# Reading an antibody interface, one mutation at a time

The starting design was an antibody Fv modelled against a thiamine-binding protein domain-containing protein from an Acidimicrobiia bacterium. All structures and effects here came from computation rather than experiment.

Target sequence: MGIVHIEFFVEPFSEGSPGPHVEAAIAAFEDLGIATDVGPFATTAAGEPERLAQAVAVMIRDATQAGATRIALRLERPGLEPPDAPARAGDE

Starting design: VH: QVQLLQSGAELVRPGASVTLSCKASGYSFTSSSLHWVKQTPVRGLDWIGAFNPFADFEASNQKVKGRAILTADKSSSTAYMELRSLTSEDSAVYYCTRFYRFWHRVVWGTGTTVTVSS VL: DVLMTQTPLSLPVSLGGQASISCRSSQSLQDRYRRYKIEWYLQKPGQSPKLLIYKASNLASGVPDRFSGSGSGTDFTLKISRVETEDLGVYYCFQSYLTILTFGGGTKLEIK

Here is the predicted structure of the unmutated complex.
Amino acid sequence: MGIVHIEFFVEPFSEGSPGPHVEAAIAAFEDLGIATDVGPFATTAAGEPERLAQAVAVMIRDATQAGATRIALRLERPGLEPPDAPARAGDE
Amino acid sequence: QVQLLQSGAELVRPGASVTLSCKASGYSFTSSSLHWVKQTPVRGLDWIGAFNPFADFEASNQKVKGRAILTADKSSSTAYMELRSLTSEDSAVYYCTRFYRFWHRVVWGTGTTVTVSS
Amino acid sequence: DVLMTQTPLSLPVSLGGQASISCRSSQSLQDRYRRYKIEWYLQKPGQSPKLLIYKASNLASGVPDRFSGSGSGTDFTLKISRVETEDLGVYYCFQSYLTILTFGGGTKLEIK
């Protein structure tokens, strides 16, 4: 129905390229067509709740199999801090 | 309105410690990491570290590893940086900053001047 | 650590003129999933820094379109097409690609 924001953290963190557990988590979203914004610690995405739930299920399975020791995630509805202007285009 | 109000100026001696505070308002405190940034006229801006009050983790620059302790008190929406074993190299303005990733907004605190003098 | 080298250190310009500021990283700031984790900040005299550009080329909210960002890999550029007095100050690039985040050394934009 509405767009929801998700932020997730997949440990252990590494300084270099993401490890296989982090790549598995990102791929869980990207392979379903959900674009991600990968930061140094957190990754964010947005989408319909049903689509995000599918991605999270894949992330849980694949990231843990690839060595994730801790996954923290949170979801929020947009609107706590709405965009400043209607023309502002964010990431998909 | 998102605001980050920082504690007042500090005058300290070499070898001492200082604790700086950053009180957040206008947003859900656990929705973002808070970062600490040092500024001097010569070196410009230097990232010190970050603390995430939701995921409960700390990361810091190698230059301050072991000397900087980043914490937060969720009940008061306040972040803290303790910097130990101060030298004259630590004299600077210190900012806290908040990044809201979903709209790419960055809010900087008011800054705290630390002066380390022998 | 990623080294971020800004040039020039000082950039005198005429009002209404163009400015171009370069930022070069010691390693690529992109891979399969991470796309240009570089930002540009302006610090006006007596103020805290303010975000201008994120992800190399996206204007932050409220930033006029005379600002533009470009680049890829290791080389990034900030341009101002028509410099105004409100644009004066120190510009910093910033990378958030690795878990140790780094700023460039800064470029002071000033009237010649």
């Amino acid at each position: 129905m509405g767009i929801v924001h998700i932020e997730f953290f997949v440990e252990p963190f590494s300084e270099g390229s993401p490890g296989p557990h982090v790549e598995a988590a990102i791929a869980a979203f990207e392979d379903l067509g959900i674009a991600t914004d990968v930061g140094p610690f957190a990754t964010t995405a947005a989408g319909e709740p049903e689509r995000l739930a599918q991605a999270v299920a894949v992330m849980i399975r694949d990231a843990t199999q690839a060595g994730a020791t801790r996954i923290a995630l949170r979801l929020e509805r947009p609107g706590l801090e709405p965009p400043d202007a209607p023309a502002r285009a964010g990431d998909e | 309105q998102v605001q980050l109000l920082q504690s007042g100026a500090e005058l300290v001696r070499p070898g001492a410690s200082v604790t700086l505070s950053c009180k957040a308002s206008g947003y859900s405190f656990t929705s973002s990491s808070l970062h600490w940034v040092k500024q001097t006229p010569v070196r410009g801006l230097d990232w010190i570290g970050a603390f995430n009050p939701f995921a409960d983790f700390e990361a810091s620059n190698q230059k301050v590893k072991g000397r900087a302790i980043l914490t937060a008190d969720k009940s008061s929406s306040t972040a803290y940086m303790e910097l130990r074993s101060l030298t004259s190299e630590d004299s600077a303005v210190y900012y806290c900053t908040r990044f809201y990733r979903f709209w790419h907004r960055v809010v900087w605190g008011t800054g705290t001047t630390v002066t380390v003098s022998s | 650590d990623v080294l971020m080298t800004q040039t020039p250190l000082s950039l005198p310009v005429s009002l209404g003129g163009q400015a171009s500021i370069s930022c070069r990283s010691s390693q690529s700031l992109q891979d399969r999933y991470r796309r240009y984790k570089i930002e540009w900040y302006l610090q006006k005299p007596g103020q805290s820094p303010k975000l201008l550009i994120y992800k190399a080329s996206n204007l932050a909210s409220g930033v006029p379109d005379r600002f533009s960002g470009s680049g890829s890999g290791t080389d990034f550029t900030l341009k101002i097409s028509r410099v105004e007095t409100e644009d004066l100050g120190v510009y910093y690039c910033f990378q958030s690609y690795l878990t140790i985040l780094t700023f460039g050394g800064g470029t002071k934009l000033e009237i010649k």

Residues are numbered sequentially along each chain. In CDR-H2, heavy N52, F54, A55 and F57 gathered around target F9, on a strand. CDR-H3 reached target H5, D37 and the loop from E81 to D84, while the light chain met target I26, E30 and the loops around P18 and P40. Each candidate was compared with the reference, meaning the best design up to that point.

## 1. Heavy F57S

Scoring heavy F57S suggested poorer binding to the target. The phenylalanine had rested against target F9, F13 and F41. No reliable pose emerged for the serine candidate, so the loss of aromatic contact was only a plausible explanation.

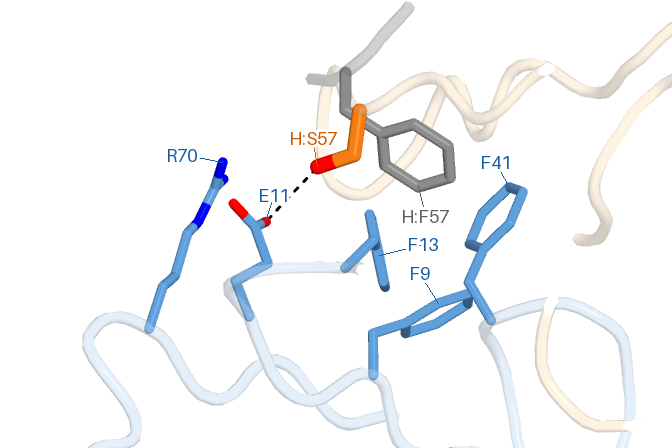
Heavy F57S near target F9, F13 and F41, with the old side chain in gray, the new one in orange and target residues in blue. In every panel, a dashed line is a polar contact in that particular model; the discussion ignores those that don't recur across predictions.

## 2. Light K55H

For predicted binding, light K55H was detrimental. The lysine, in CDR-L2, had only grazed target D37, and the mutant could not be placed with confidence. A positive charge near that aspartate may have helped, but so faint a contact did not explain the result.

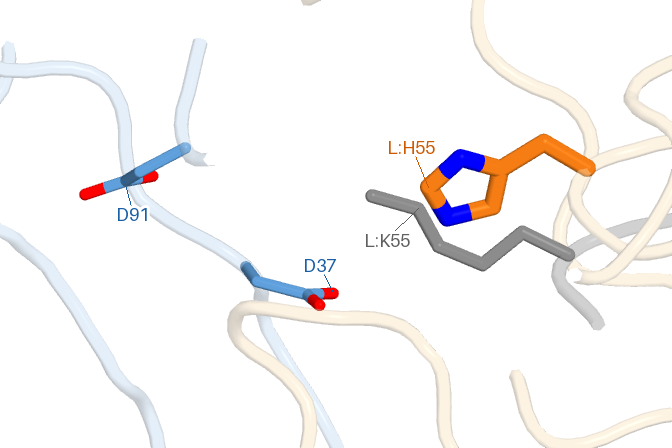
Light K55H with target D37 and D91.

## 3. Heavy A55V

Following heavy A55V, the binder was predicted to bind about as strongly as before. Valine kept the contact with target F9, but the pose shifted and the backbone hydrogen bond to target R70 disappeared. New contacts, including a hydrogen bond from light T99 to the backbone of target G16, may have compensated.

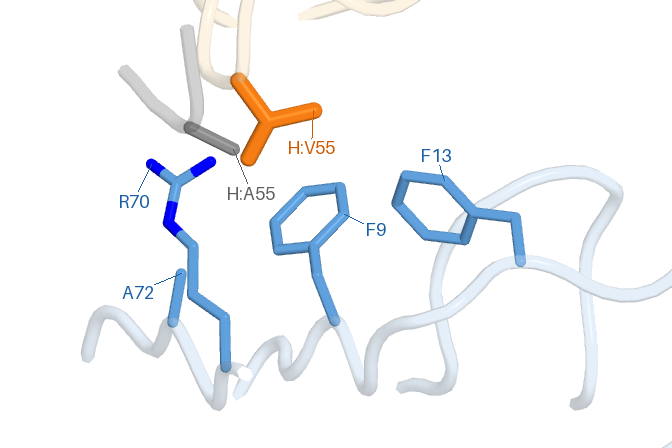
Heavy A55V with target F9, F13, R70 and A72.

## 4. Heavy F57P

Scoring heavy F57P pointed to poorer binding. Proline removed the aromatic ring that had met target F9, F13 and F41, and it also restricts the backbone. Without a dependable pose, those possible costs could not be separated.

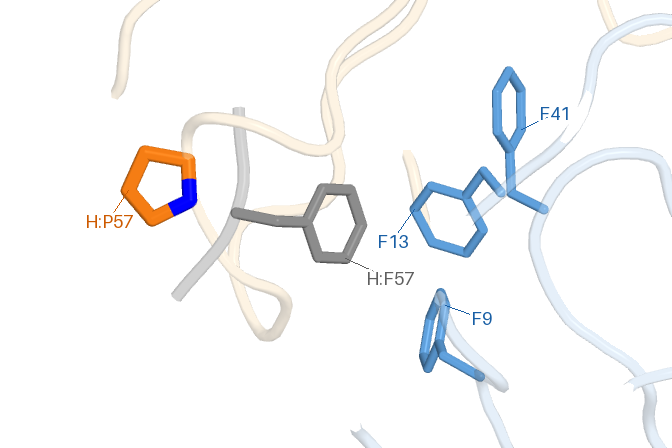
Heavy F57P with target F9, F13 and F41.

## 5. Light S96E

For modelled binding, light S96E was neutral. This CDR-L3 serine had brushed target P40, and glutamate merely brushed target G39 as well, finding no charged partner. Heavy W47 gained contact with target F41, to no evident advantage.

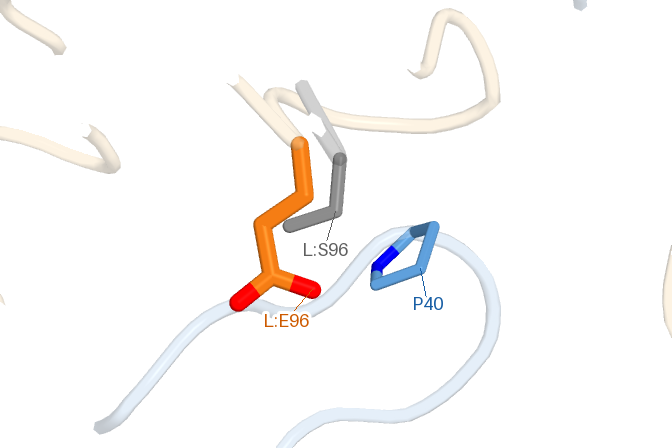
Light S96E with target P40.

## 6. Heavy F102L

Following heavy F102L, expected binding stayed about the same. Leucine preserved this CDR-H3 position's contacts with target H5 and T44 and gave up the one with target I6. A smaller hydrophobic side chain apparently sufficed.

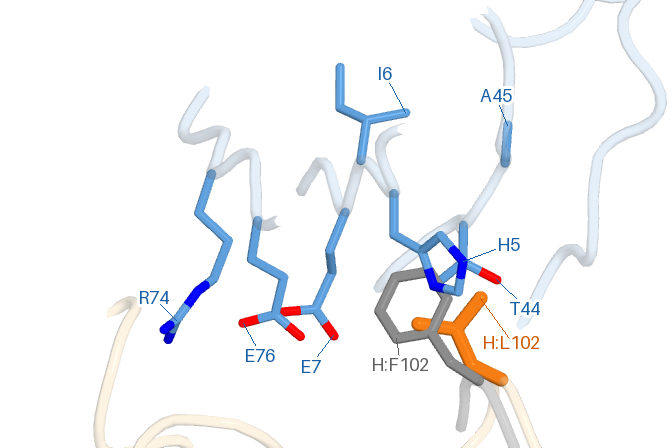
Heavy F102L with target H5, I6 and T44.

## 7. Heavy R101N

Scoring heavy R101N suggested better binding, and this candidate became the reference. The arginine had formed a salt bridge with target D37 and a hydrogen bond to its backbone, whereas asparagine hardly reached it. The pose shifted, and the backbone of heavy F102 now hydrogen-bonded to target D37. Heavy R98 and Y100 lost their contacts with target E81, and heavy Y100 its hydrogen bond to target E76.

The shorter side chain may have let the loop settle better, although the contacts alone did not account for the gain.

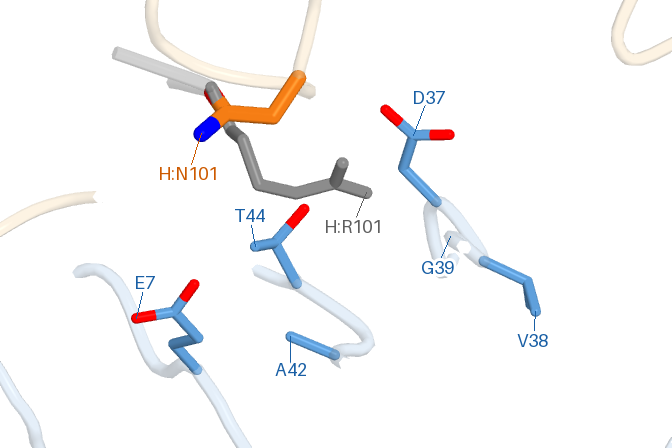
Heavy R101N with target D37, V38, G39 and T44.

## 8. Heavy F54L

For predicted binding, heavy F54L was harmful. Phenylalanine had lain against target F9, L73 and R74. Leucine kept the latter two and reached target E7 and A72, but lost target F9. Although heavy R98 regained its salt bridge with target E81, gains elsewhere apparently could not replace the contact between aromatic rings.

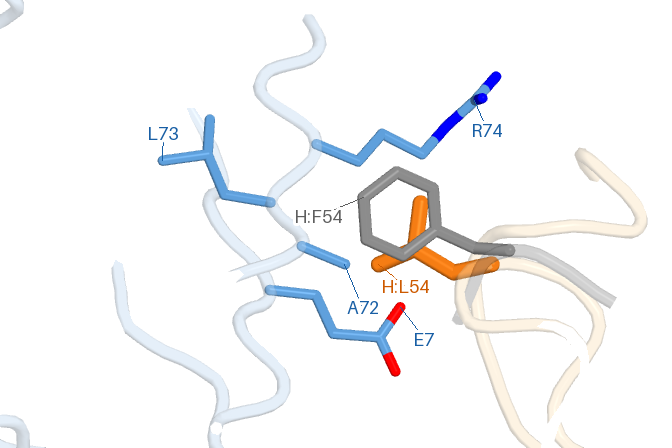
Heavy F54L with target E7, A72, L73 and R74, the old binder laid onto the new pose.

## 9. Heavy N52M

Following heavy N52M, the binder was predicted to bind more strongly, and the mutation joined heavy R101N in the reference. Asparagine had touched target F9 alone, while methionine spanned target F9 and F41. Its long, flexible, nonpolar side chain probably suited these rings better than an amide did. Nearby, heavy A50 met target F41, and heavy F54 exchanged target F9 for E7 and A42.

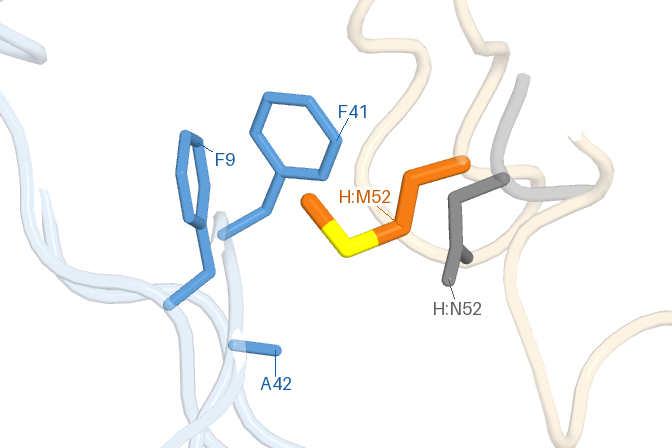
Heavy N52M with target F9, F41 and A42.

## 10. Heavy F57S

Scoring heavy F57S on this updated reference indicated poorer binding. Serine formed hydrogen bonds to target E11 and R70 but lost target F9, F13 and F41. Heavy M52 picked up target F13, while heavy F54 returned to target F9 and left E7 and A42. The new polar bonds seemed a poor trade for a ring nestled among aromatic neighbours.

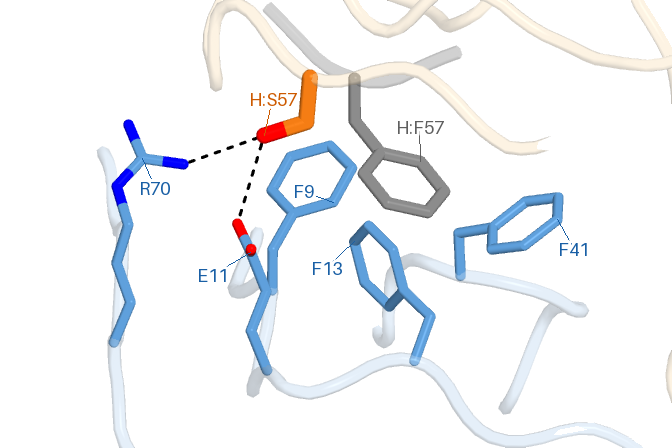
Heavy F57S with target F9, E11, F13, F41 and R70.

## 11. Light L98Q

For modelled binding, light L98Q was beneficial, and it was carried into the reference. In CDR-L3, leucine had by now only skimmed target G16, S17 and P18. Glutamine settled against target G16, and light K37 gained a hydrogen bond to the backbone of target V38. A polar side chain may have been better suited to this loop, with its small residues and accessible backbone.

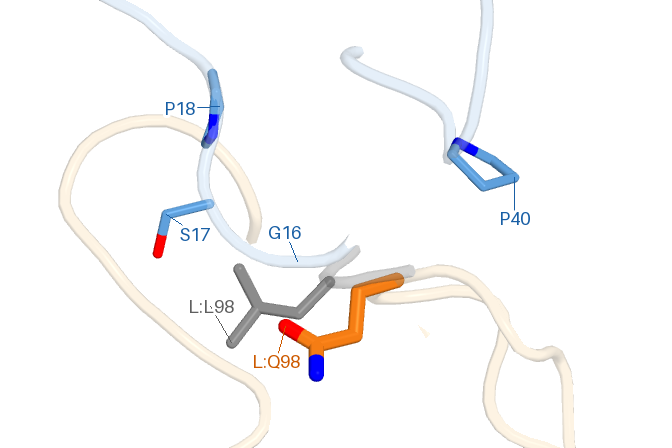
Light L98Q with target G16, S17, P18 and P40.

## 12. Heavy F54L

Following heavy F54L, the binder was expected to bind far more weakly. In this reference, the ring stretched across target E7, F8, F9, A42, A72, L73 and R74. Leucine retained only target E7, A72 and L73. The penalty exceeded that of candidate 8, perhaps because the ring now covered more of the target's strands.

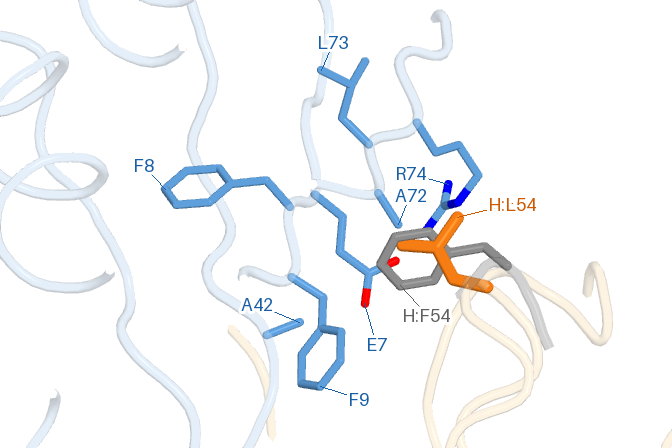
Heavy F54L with target E7, F8, F9, A42, A72, L73 and R74.

## 13. Heavy R105Q

Scoring heavy R105Q suggested essentially unchanged binding. The CDR-H3 arginine had leaned on target D84 and formed a salt bridge with it, while glutamine made only a glancing contact. Charge pairs on flexible loops often contribute little because water competes for both partners, which may have applied here.

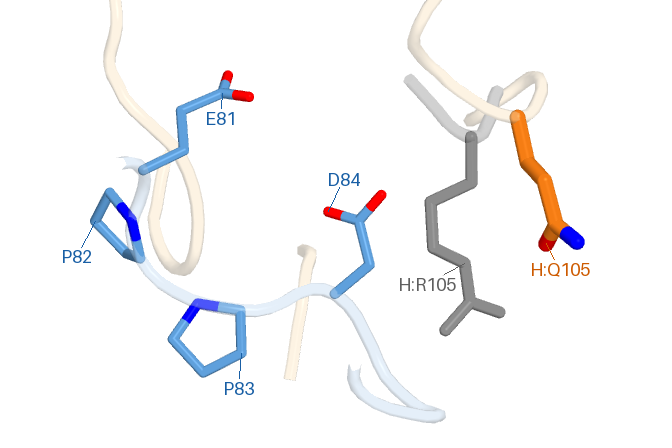
Heavy R105Q with target E81, P82, P83 and D84.

## 14. Heavy F57S

For predicted binding, heavy F57S was strongly detrimental in this reference. Serine again hydrogen-bonded to target E11 and R70. It kept target F13 but lost F9 and F41, and heavy F54 drew away from target E7, F8 and A42. Despite new contacts from heavy H35, heavy M52 and light T99, removing one ring seemed to loosen its neighbour too.

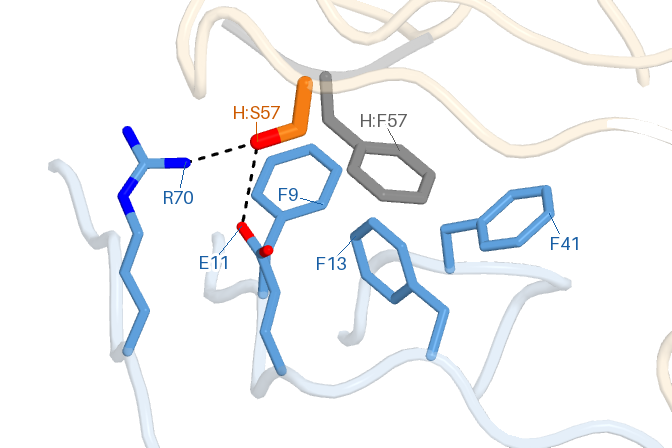
Heavy F57S with target F9, E11, F13, F41 and R70.

## 15. Heavy S33I

Following heavy S33I, modelled binding was much as before. The CDR-H1 serine had no consistent target contact, whereas isoleucine reached target F41. However, heavy F54 lost target F8, heavy F102 lost target D37, and heavy R105 lost its salt bridge with target D84. The gains and losses may have cancelled.

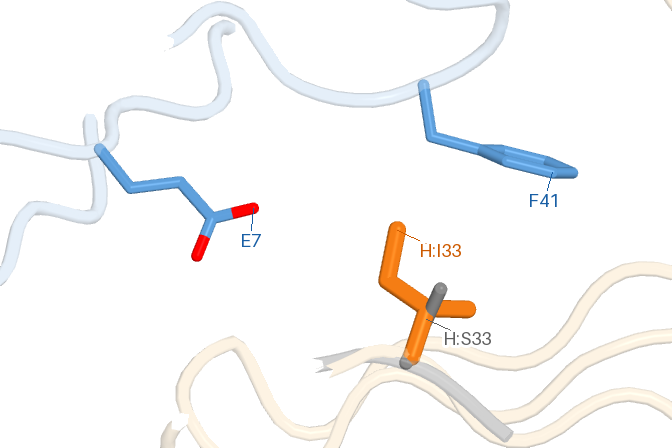
Heavy S33I with target E7 and F41.

## 16. Heavy F57L

Scoring heavy F57L suggested much poorer binding. Leucine held on to target F13 but not F9 or F41, and heavy F54 lost target F8 and A42. Hydrophobicity alone appeared insufficient: taken with serine and proline, the result implied a need for phenylalanine's broad, flat shape.

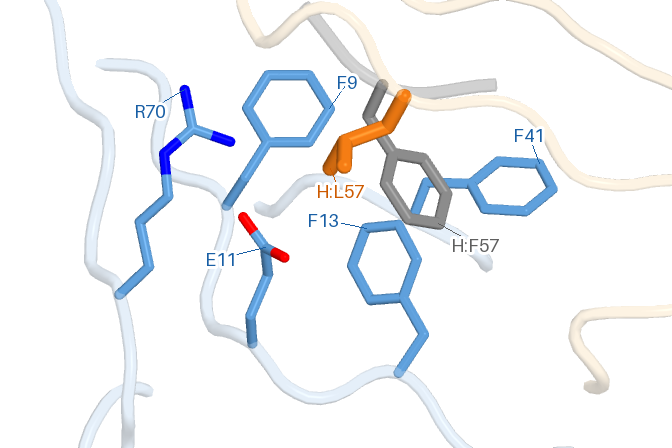
Heavy F57L with target F9, E11, F13, F41 and R70.

## What the target wanted

The best design overall was candidate 11, combining heavy R101N, heavy N52M and light L98Q. Its predicted binding was far better than that of the start, with moderate confidence in the modelled interface.

Final design: VH: QVQLLQSGAELVRPGASVTLSCKASGYSFTSSSLHWVKQTPVRGLDWIGAFMPFADFEASNQKVKGRAILTADKSSSTAYMELRSLTSEDSAVYYCTRFYNFWHRVVWGTGTTVTVSS VL: DVLMTQTPLSLPVSLGGQASISCRSSQSLQDRYRRYKIEWYLQKPGQSPKLLIYKASNLASGVPDRFSGSGSGTDFTLKISRVETEDLGVYYCFQSYQTILTFGGGTKLEIK

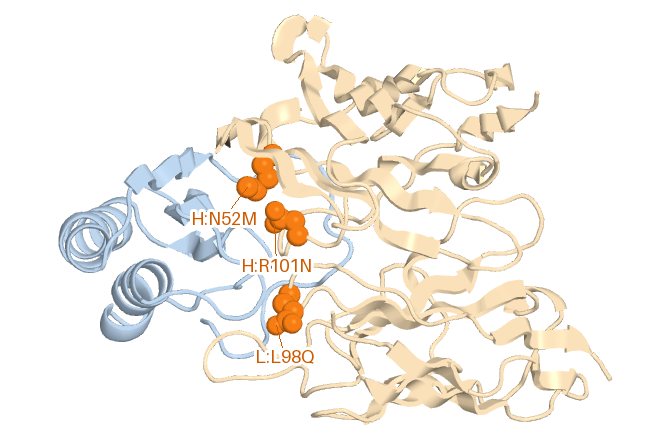
The final complex, with the target in pale blue, the binder in pale orange and the side chains that differ from the start as orange spheres.

Above all, the predictions favored a nonpolar CDR-H2 surface against target F9, F13 and F41 and the adjoining strands. That meant phenylalanine at heavy 54 and 57, supported by methionine at heavy 52. Away from that patch, they preferred neutral amides: asparagine at heavy 101, near target D37, and glutamine at light 98, beside target G16. Heavy 33, 55, 102 and 105 and light 96 each tolerated the one substitution tried.

The predictions argued against smaller side chains in place of heavy F54 or F57, even hydrophobic or hydrogen-bonding ones, and less certainly against histidine at light 55. They also warned against valuing a salt bridge for its own sake, since those from heavy R101 and R105 could be given up at no predicted cost.